# A minibinder at a helix and loop of a Bradyrhizobium DUF1488 protein

A valine in a loop just beyond a helix was the most distinctive residue of the site on the target, a DUF1488 family protein from Bradyrhizobium sp. It offered both a nonpolar side chain for packing and a backbone open to hydrogen bonding. All structures and binding effects described here were model predictions, and experiments might show otherwise.

Target sequence: MLTAGQFQDYDFNRMVVRFTMKNDEASVACAISTDAMDALEGSSRTPPDQREQQFLRLLDRIETRAAQKFSAVELEGNPPGVILRAIDFRTPL

Starting minibinder, 67 residues: QQQQGRSFADLPDVRPYPRGANRRERAQLSALDQLLQQGSITERQLRRMLRRIARRKRLRERAARQQ

The predicted pose of the binder on its target:
């Protein structure tokens, strides 16, 4: 189970915050889009220098969803890992 | 020439890529293989995740036949 999400950086070109999570002692590469974080808070135009603080405020929800996608093998990226987008936090209809 | 770079295709009780895997399923299999090679998942975790992919593929194929 993935745990212990840790902020890595904000990637301006891809509009994502990169972070890592632990699977036991191993690190797994993860990312969450800035659109997803803004949607979770009901905000827009969050300044780039606030993205780490925003990530930390949302960390519990980010970790829970990333762990769900990892166990469901919803993996993508290079290196492979979990990428969270706004749709990952919408309630299915 | 092949060395012991563990691939899930080389594991004795793991089937190779299932026949009829779609693009998404092939990408998931490739990602799992990379995670195994990197030590980011264990063989036990790999087997569980492969069974999950296989089950979802079977359900998808069953749904496609029930038109």
């Amino acid at each position: 189970m993935l745990t212990a999400g840790q902020f890595q950086d904000y990637d301006f070109n891809r509009m994502v915050v990169r972070f890592t999570m632990k699977n036991d002692e191993a690190s797994v590469a993860c990312a969450i889009s800035t659109d997803a974080m803004d949607a979770l808070e009901g905000s827009s135009r969050t300044p780039p220098d606030q993205r780490e603080q925003q990530f930390l405020r949302l960390l519990d929800r980010i970790e829970t969803r990333a762990a769900q996608k990892f166990s469901a093998v919803e993996l993508e990226g290079n290196p492979p890992g979990v990428i969270l987008r706004a749709i990952d936090f919408r309630t299915p209809l | 020439q092949q060395q012991q770079g563990r691939s899930f295709a080389d594991l004795p009780d793991v089937r190779p890529y299932p026949r009829g895997a779609n693009r998404r399923e092939r990408a998931q299999l490739s990602a799992l293989d990379q995670l195994l090679q990197q030590g980011s998942i264990t063989e036990r975790q790999l087997r569980r995740m492969l069974r999950r992919i296989a089950r979802r593929k079977r359900l998808r194929e069953r749904a496609a036949r029930q038109q």

In the starting complex, the binder's second helix lay along the target loop bearing Val73, Leu75 and Pro80. Its third helix faced target residues Phe70 to Val73 and, together with the loop joining these helices, reached target Asn23. Each variant carried two swaps and was compared with the baseline, the best design at that point. Residues below belong to the binder unless assigned to the target.

## The connecting loop and its flanking helices

The predicted effect of G39F and R52Y on binding was strongly negative. Gly39, in the connecting loop, had only grazed target Ala26, while Arg52, in the third helix, had hydrogen-bonded to the backbone of target Ser71 and rested against target Ala72. The variant could not be placed reliably on the target, so its contacts were unknown. Losing a flexible glycine and introducing a bulky ring at position 52 were both plausible causes.

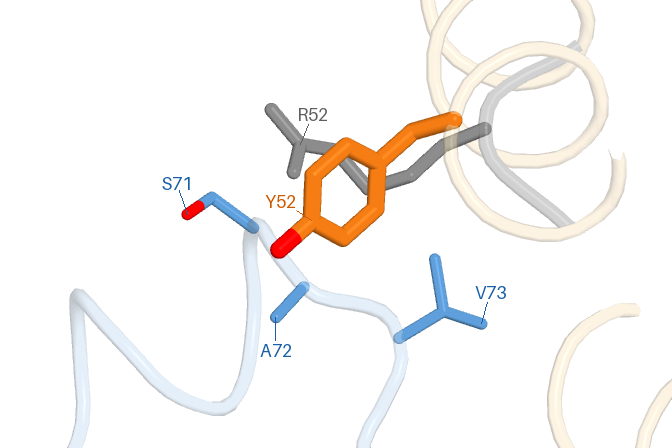
R52Y laid onto the baseline pose near target Ser71, Ala72 and Val73, with the old side chain gray, the new one orange and target residues blue. The close-ups each come from a single predicted structure, whose polar contacts are dashed; the description keeps to bonds found in a majority of the models.

In silico, the affinity of the L32S and S40N variant declined sharply relative to the baseline. Leu32, in the second helix, had covered target Val73 and Leu75, and Ser40, in the loop, had bonded through its backbone to target Asn23. Again no dependable binding arrangement emerged. A small, polar serine probably could not replace the leucine's packing, although S40N may have contributed.

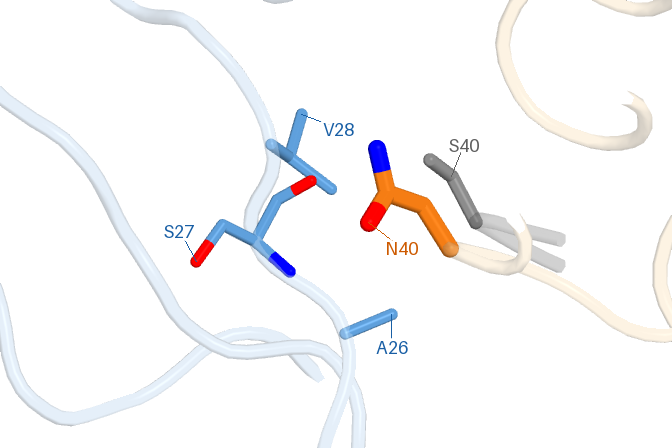
S40N superimposed on the baseline pose, beside target Ala26, Ser27 and Val28.

With R52V and I53V applied, binding was predicted to be enhanced, and this variant became the baseline. Val52 gave up the arginine's hydrogen bond to target Ser71 but packed against target Val73 as well as Ala72. Its neighbour Val53 kept the isoleucine's contact with target Val73. Compact nonpolar side chains appeared to suit this patch, though neither swap could be credited alone.

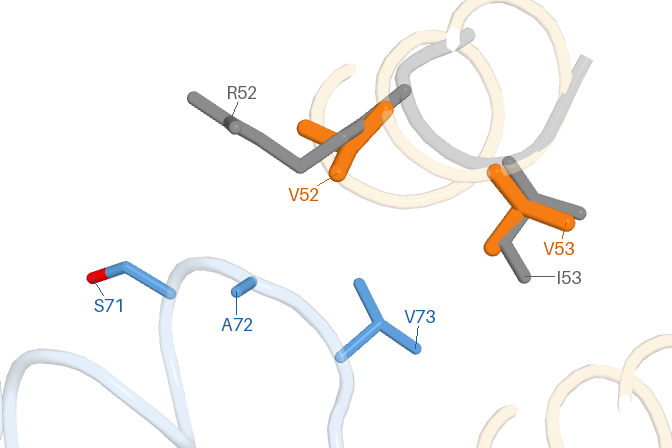
R52V and I53V with target Ser71, Ala72 and Val73.

The computed effect of Q38R and R56Q was neutral, and neither was kept. Gln38, at the end of the second helix, had brushed target Pro79 and Pro80, whereas Arg38 settled against the former. In the third helix, Gln56 preserved the arginine's hydrogen bond to the backbone of target Ala72, suggesting that this bond needed no positive charge. Elsewhere, Leu32 lost its packing against target Leu75.

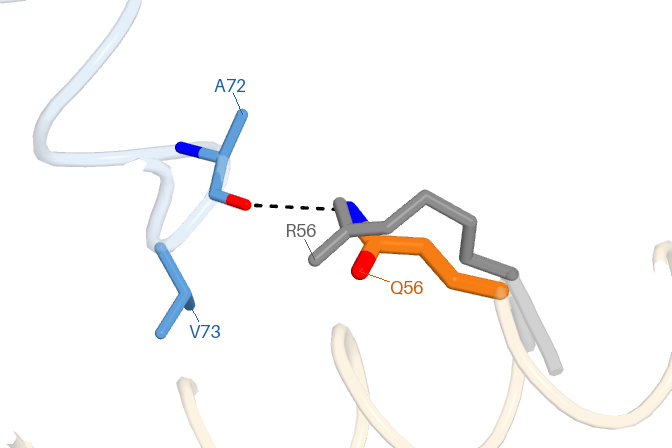
R56Q beside target Ala72 and Val73.

## The target's leucine and proline, and the edges of the site

The modelled affinity of the A31F and I41S variant fell far below that of the baseline. Ala31, in the second helix, had nestled against target Leu75 and Pro80, and Ile41, in the loop, against target Phe70. No trustworthy bound structure was obtained. The new ring may have crowded the target loop, the serine may have left target Phe70 without a nonpolar partner in the binder's loop, or both.

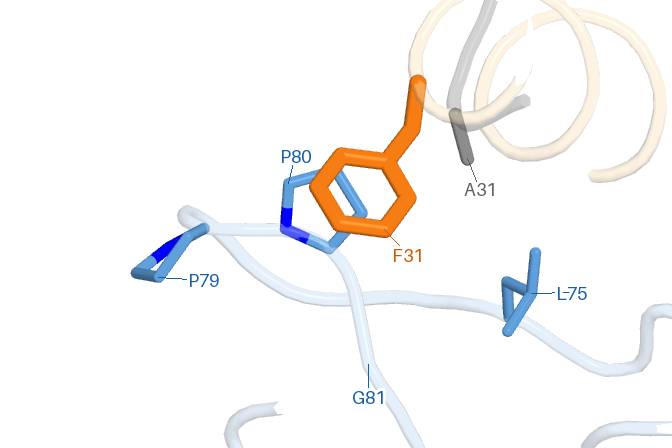
A31F overlaid on the baseline pose, with target Leu75, Pro79, Pro80 and Gly81.

With A31L and R48L, expected binding was reduced. Leu31 retained the alanine's contacts and also reached target Glu76, but Gln28, in the same helix, stopped packing against target Val73. In the third helix, Arg48 had only skimmed target Ser71, and Leu48 made no lasting contact. The leucine at position 31 may have shifted its helix, gaining one contact at the expense of another.

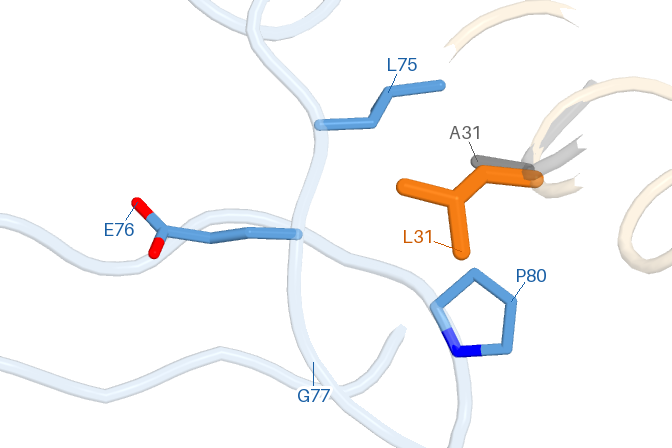
A31L among target Leu75, Glu76, Gly77 and Pro80.

R56Q and E61R together had a neutral effect on predicted binding, leaving the baseline unchanged. Gln56 again held the backbone of target Ala72, and position 61, farther along the third helix, had no stable contact as either glutamate or arginine. Ser40 gained a hydrogen bond to the backbone of target Ser27, without evident net benefit.

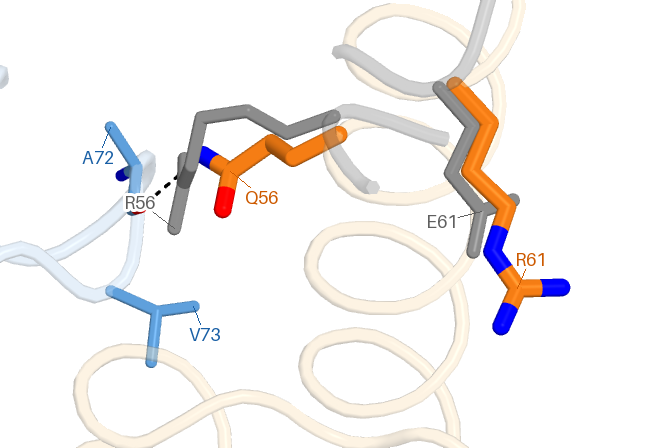
R56Q and E61R, shown with target Ala72 and Val73.

In silico, the Q34M and Q45H variant lost much affinity relative to the baseline. Met34, in the second helix, lay against target Pro80 as the glutamine had. His45, in the third, kept the hydrogen bond to target Asn23 and added packing against target Phe70. These contacts did not explain the loss.

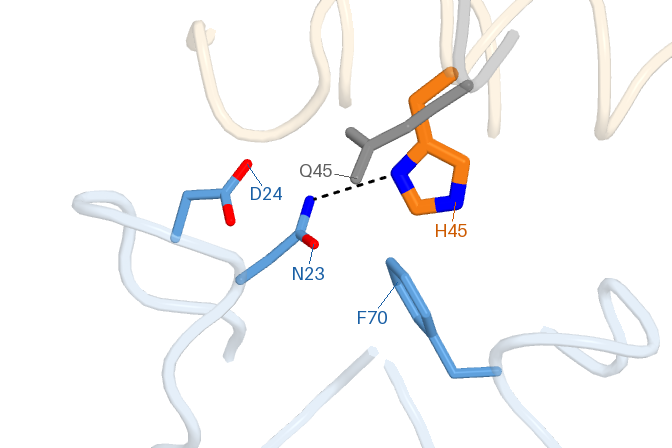
Q45H near target Asn23, Asp24 and Phe70.

With A31L and L35Y in place, modelled binding was greatly reduced. Leu35, in the second helix, had packed against target Leu75 and Pro80. Tyr35 kept those contacts, reached target Phe70 and hydrogen-bonded to the backbone of target Pro80 and Gly81, while Leu31 again extended to target Glu76. However, Gln28 lost its packing against target Val73, as did Leu32 against target Leu75. The two larger side chains may have propped the helix away from its original seat.

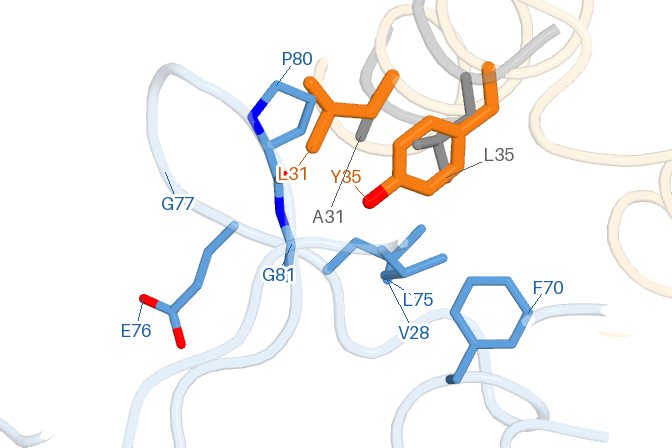
L35Y and A31L with target Phe70, Leu75, Glu76, Pro80 and Gly81.

## The target helix and the surfaces on either side

The predicted effect of S40A and V52K was neutral, so the pair was not carried forward. Ala40 kept the bond to target Asn23, which ran through the binder's backbone and required no serine hydroxyl. Lys52 exchanged the valine's packing against target Ala72 and Val73 for hydrogen bonds to the backbone and side chain of target Ser71. Polar and nonpolar contacts may have been of similar value at this position.

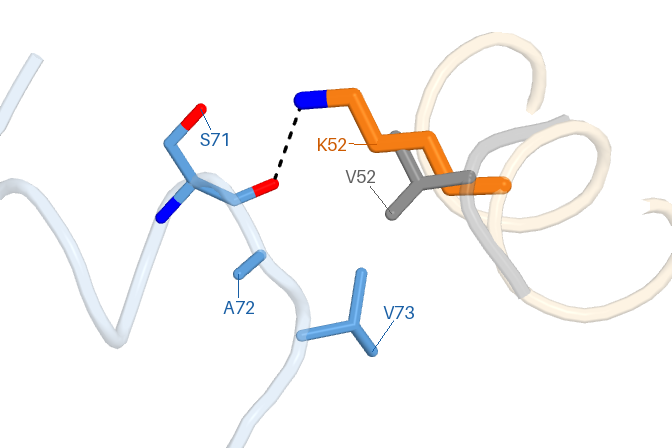
V52K facing target Ser71, Ala72 and Val73.

The computed affinity of the L35G and Q38R variant dropped steeply from the baseline. Gly35 had no side chain to lay against target Leu75 and Pro80, and Leu32 also lost its packing against that leucine. Arg38 again met target Pro79. Because Q38R and the same Leu32 loss had appeared in a neutral variant, L35G was the likelier cause, through lost nonpolar surface or glycine's tendency to loosen a helix.

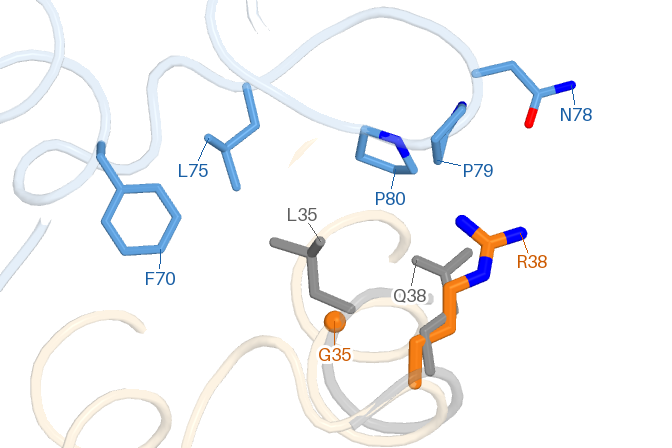
Q38R and L35G with target Phe70, Leu75, Pro79 and Pro80.

With A31S and Q45E applied, binding was expected to be much weaker. Ser31 still touched target Leu75 and Pro80, but brought a hydroxyl to a nonpolar surface. Glu45 still hydrogen-bonded to target Asn23, but placed a negative charge close to target Asp24. Charge repulsion, the cost of shielding a polar group from water, or both could have accounted for the decline.

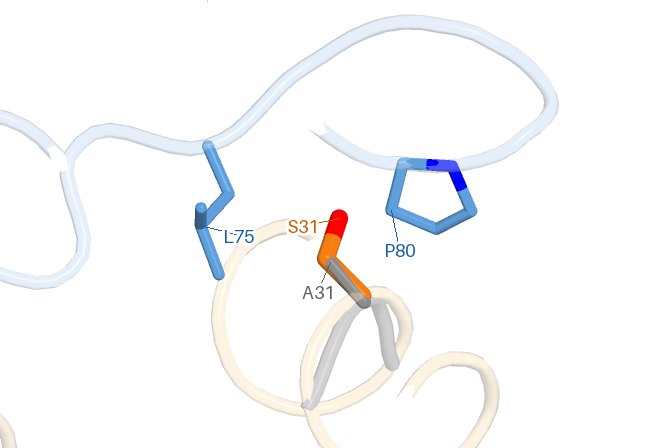
A31S beside target Leu75 and Pro80.

## Around the target's asparagine

The effect of P18F and S40A on predicted binding was positive, and both swaps entered the baseline. Position 18, in the first helix, made no persistent contact with the target as proline or phenylalanine, and Ala40 simply retained its backbone bond to target Asn23. The contacts therefore offered no explanation. The earlier neutral variant containing S40A hinted at an indirect role for P18F, but V52K could have masked a benefit there.

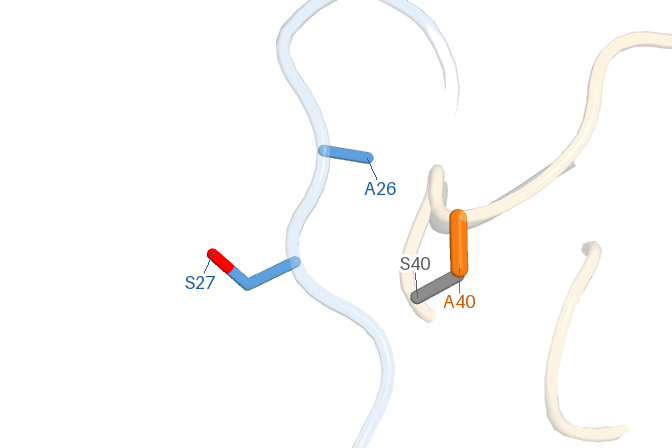
S40A next to target Ala26 and Ser27.

In silico, the L32V and Q45R variant bound far more weakly than the new baseline. The shorter Val32 scarcely reached target Val73 and Leu75, which the leucine had covered. Arg45 lost the glutamine's hydrogen bond to target Asn23, making only glancing contact with it and with target Met1. Both helices thus lost contacts, and their shares of the decline could not be separated.

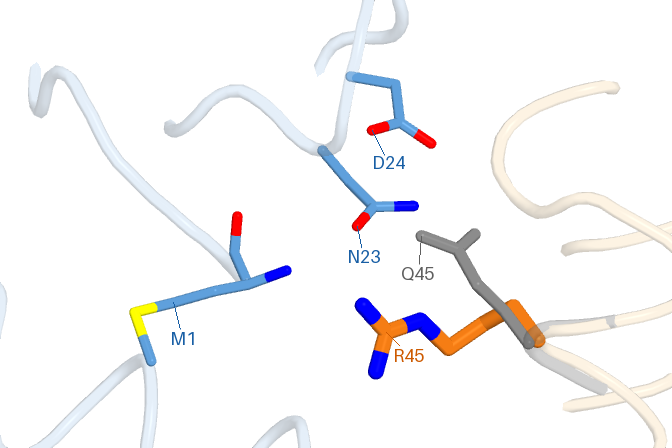
Q45R near target Met1, Asn23 and Asp24.

## The nonpolar surface from phenylalanine to proline

With L32I and M49D, computed binding was severely reduced. Ile32 kept target Val73 but no longer packed against target Leu75. Met49, in the third helix, had spanned target Phe70 and Val73, whereas Asp49 met only the valine. Gln28 also lost its hydrogen bond to the backbone of target Val73. A short, charged side chain probably suited this nonpolar surface poorly, and isoleucine's different branching may have added to the cost.

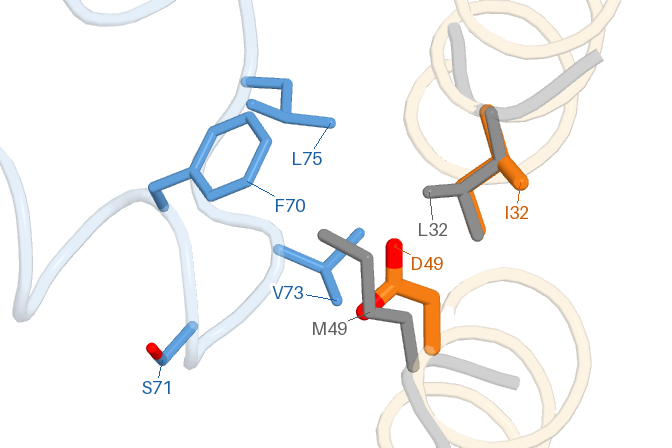
M49D and L32I with target Phe70, Ser71, Val73 and Leu75.

The modelled effect of A31I and I41V was negative. Ile31 kept the alanine's contacts with target Leu75 and Pro80, but Val41 only grazed target Asn23 and Phe70, giving up the isoleucine's packing against the ring. The bond from Gln28 to the backbone of target Val73 disappeared again. Shorter reach at position 41 and a branched side chain at position 31 may each have disturbed the fit.

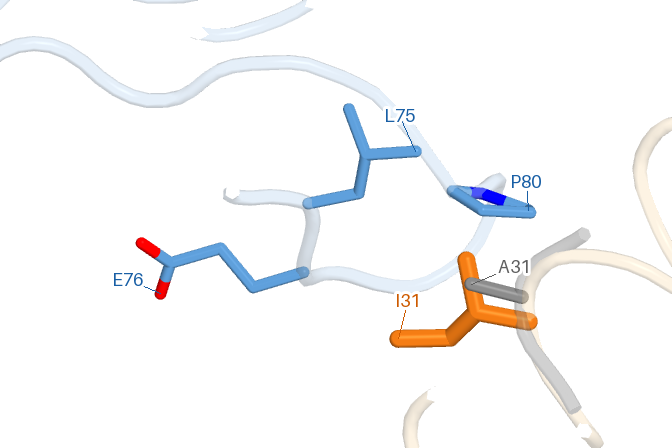
A31I beside target Leu75, Glu76 and Pro80.

The predicted affinity of the A31Q and R56Y variant was on par with the baseline, which was retained. Gln31 packed against target Leu75 and Pro80 as the alanine had, and added a hydrogen bond to that leucine's backbone. Tyr56 lost the arginine's bond to target Ala72 and hardly touched it. Gain and loss may have cancelled, and size alone evidently did not exclude a side chain from position 31.

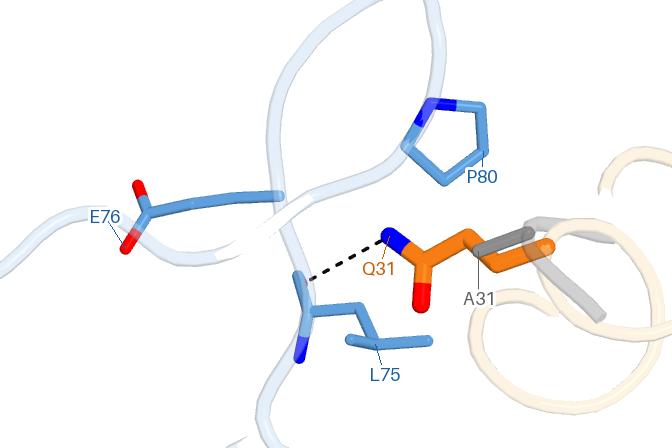
A31Q with target Leu75, Glu76 and Pro80.

## The interface as a whole

The best design overall carried P18F, S40A, R52V and I53V. It was predicted to bind far better than the starting minibinder, and its interface was modelled with confidence.

Final sequence: QQQQGRSFADLPDVRPYFRGANRRERAQLSALDQLLQQGAITERQLRRMLRVVARRKRLRERAARQQ

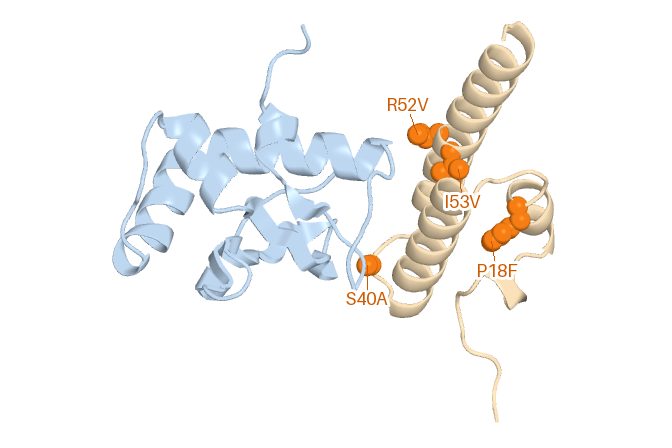
The whole final complex, with the target pale blue, the binder pale orange and the side chains that differ from the start as orange spheres.

Because swaps always came in pairs, preferences at single positions remained inferences. The predictions favored a closely fitted nonpolar face over target Phe70, Val73, Leu75 and Pro80, supplied by Leu32, Leu35, Ile41 and Met49 and extended by valines at positions 52 and 53. Alanine suited position 31, where glutamine was also tolerated, and Gln34 lay against target Pro80. Around this face, Gln28 and Arg56 hydrogen-bonded to the backbone of target Val73 and Ala72 respectively, while Gln45 and the backbone of Ala40 engaged target Asn23. The margins were more permissive, accepting arginine at position 38, lysine at 52 and glutamine at 56.

The predictions disfavored variants with bulky nonpolar residues or serine at position 31, glycine or tyrosine at 35, shorter or differently branched side chains at 32 and 41, or any tested replacement for Gln45. Acidic residues beside target Asp24 or against the nonpolar patch also accompanied large losses, as did the pair of aromatic residues at positions 39 and 52. Above all, the predictions favored preserving the fit around target Val73 and Leu75 over adding contacts at its expense.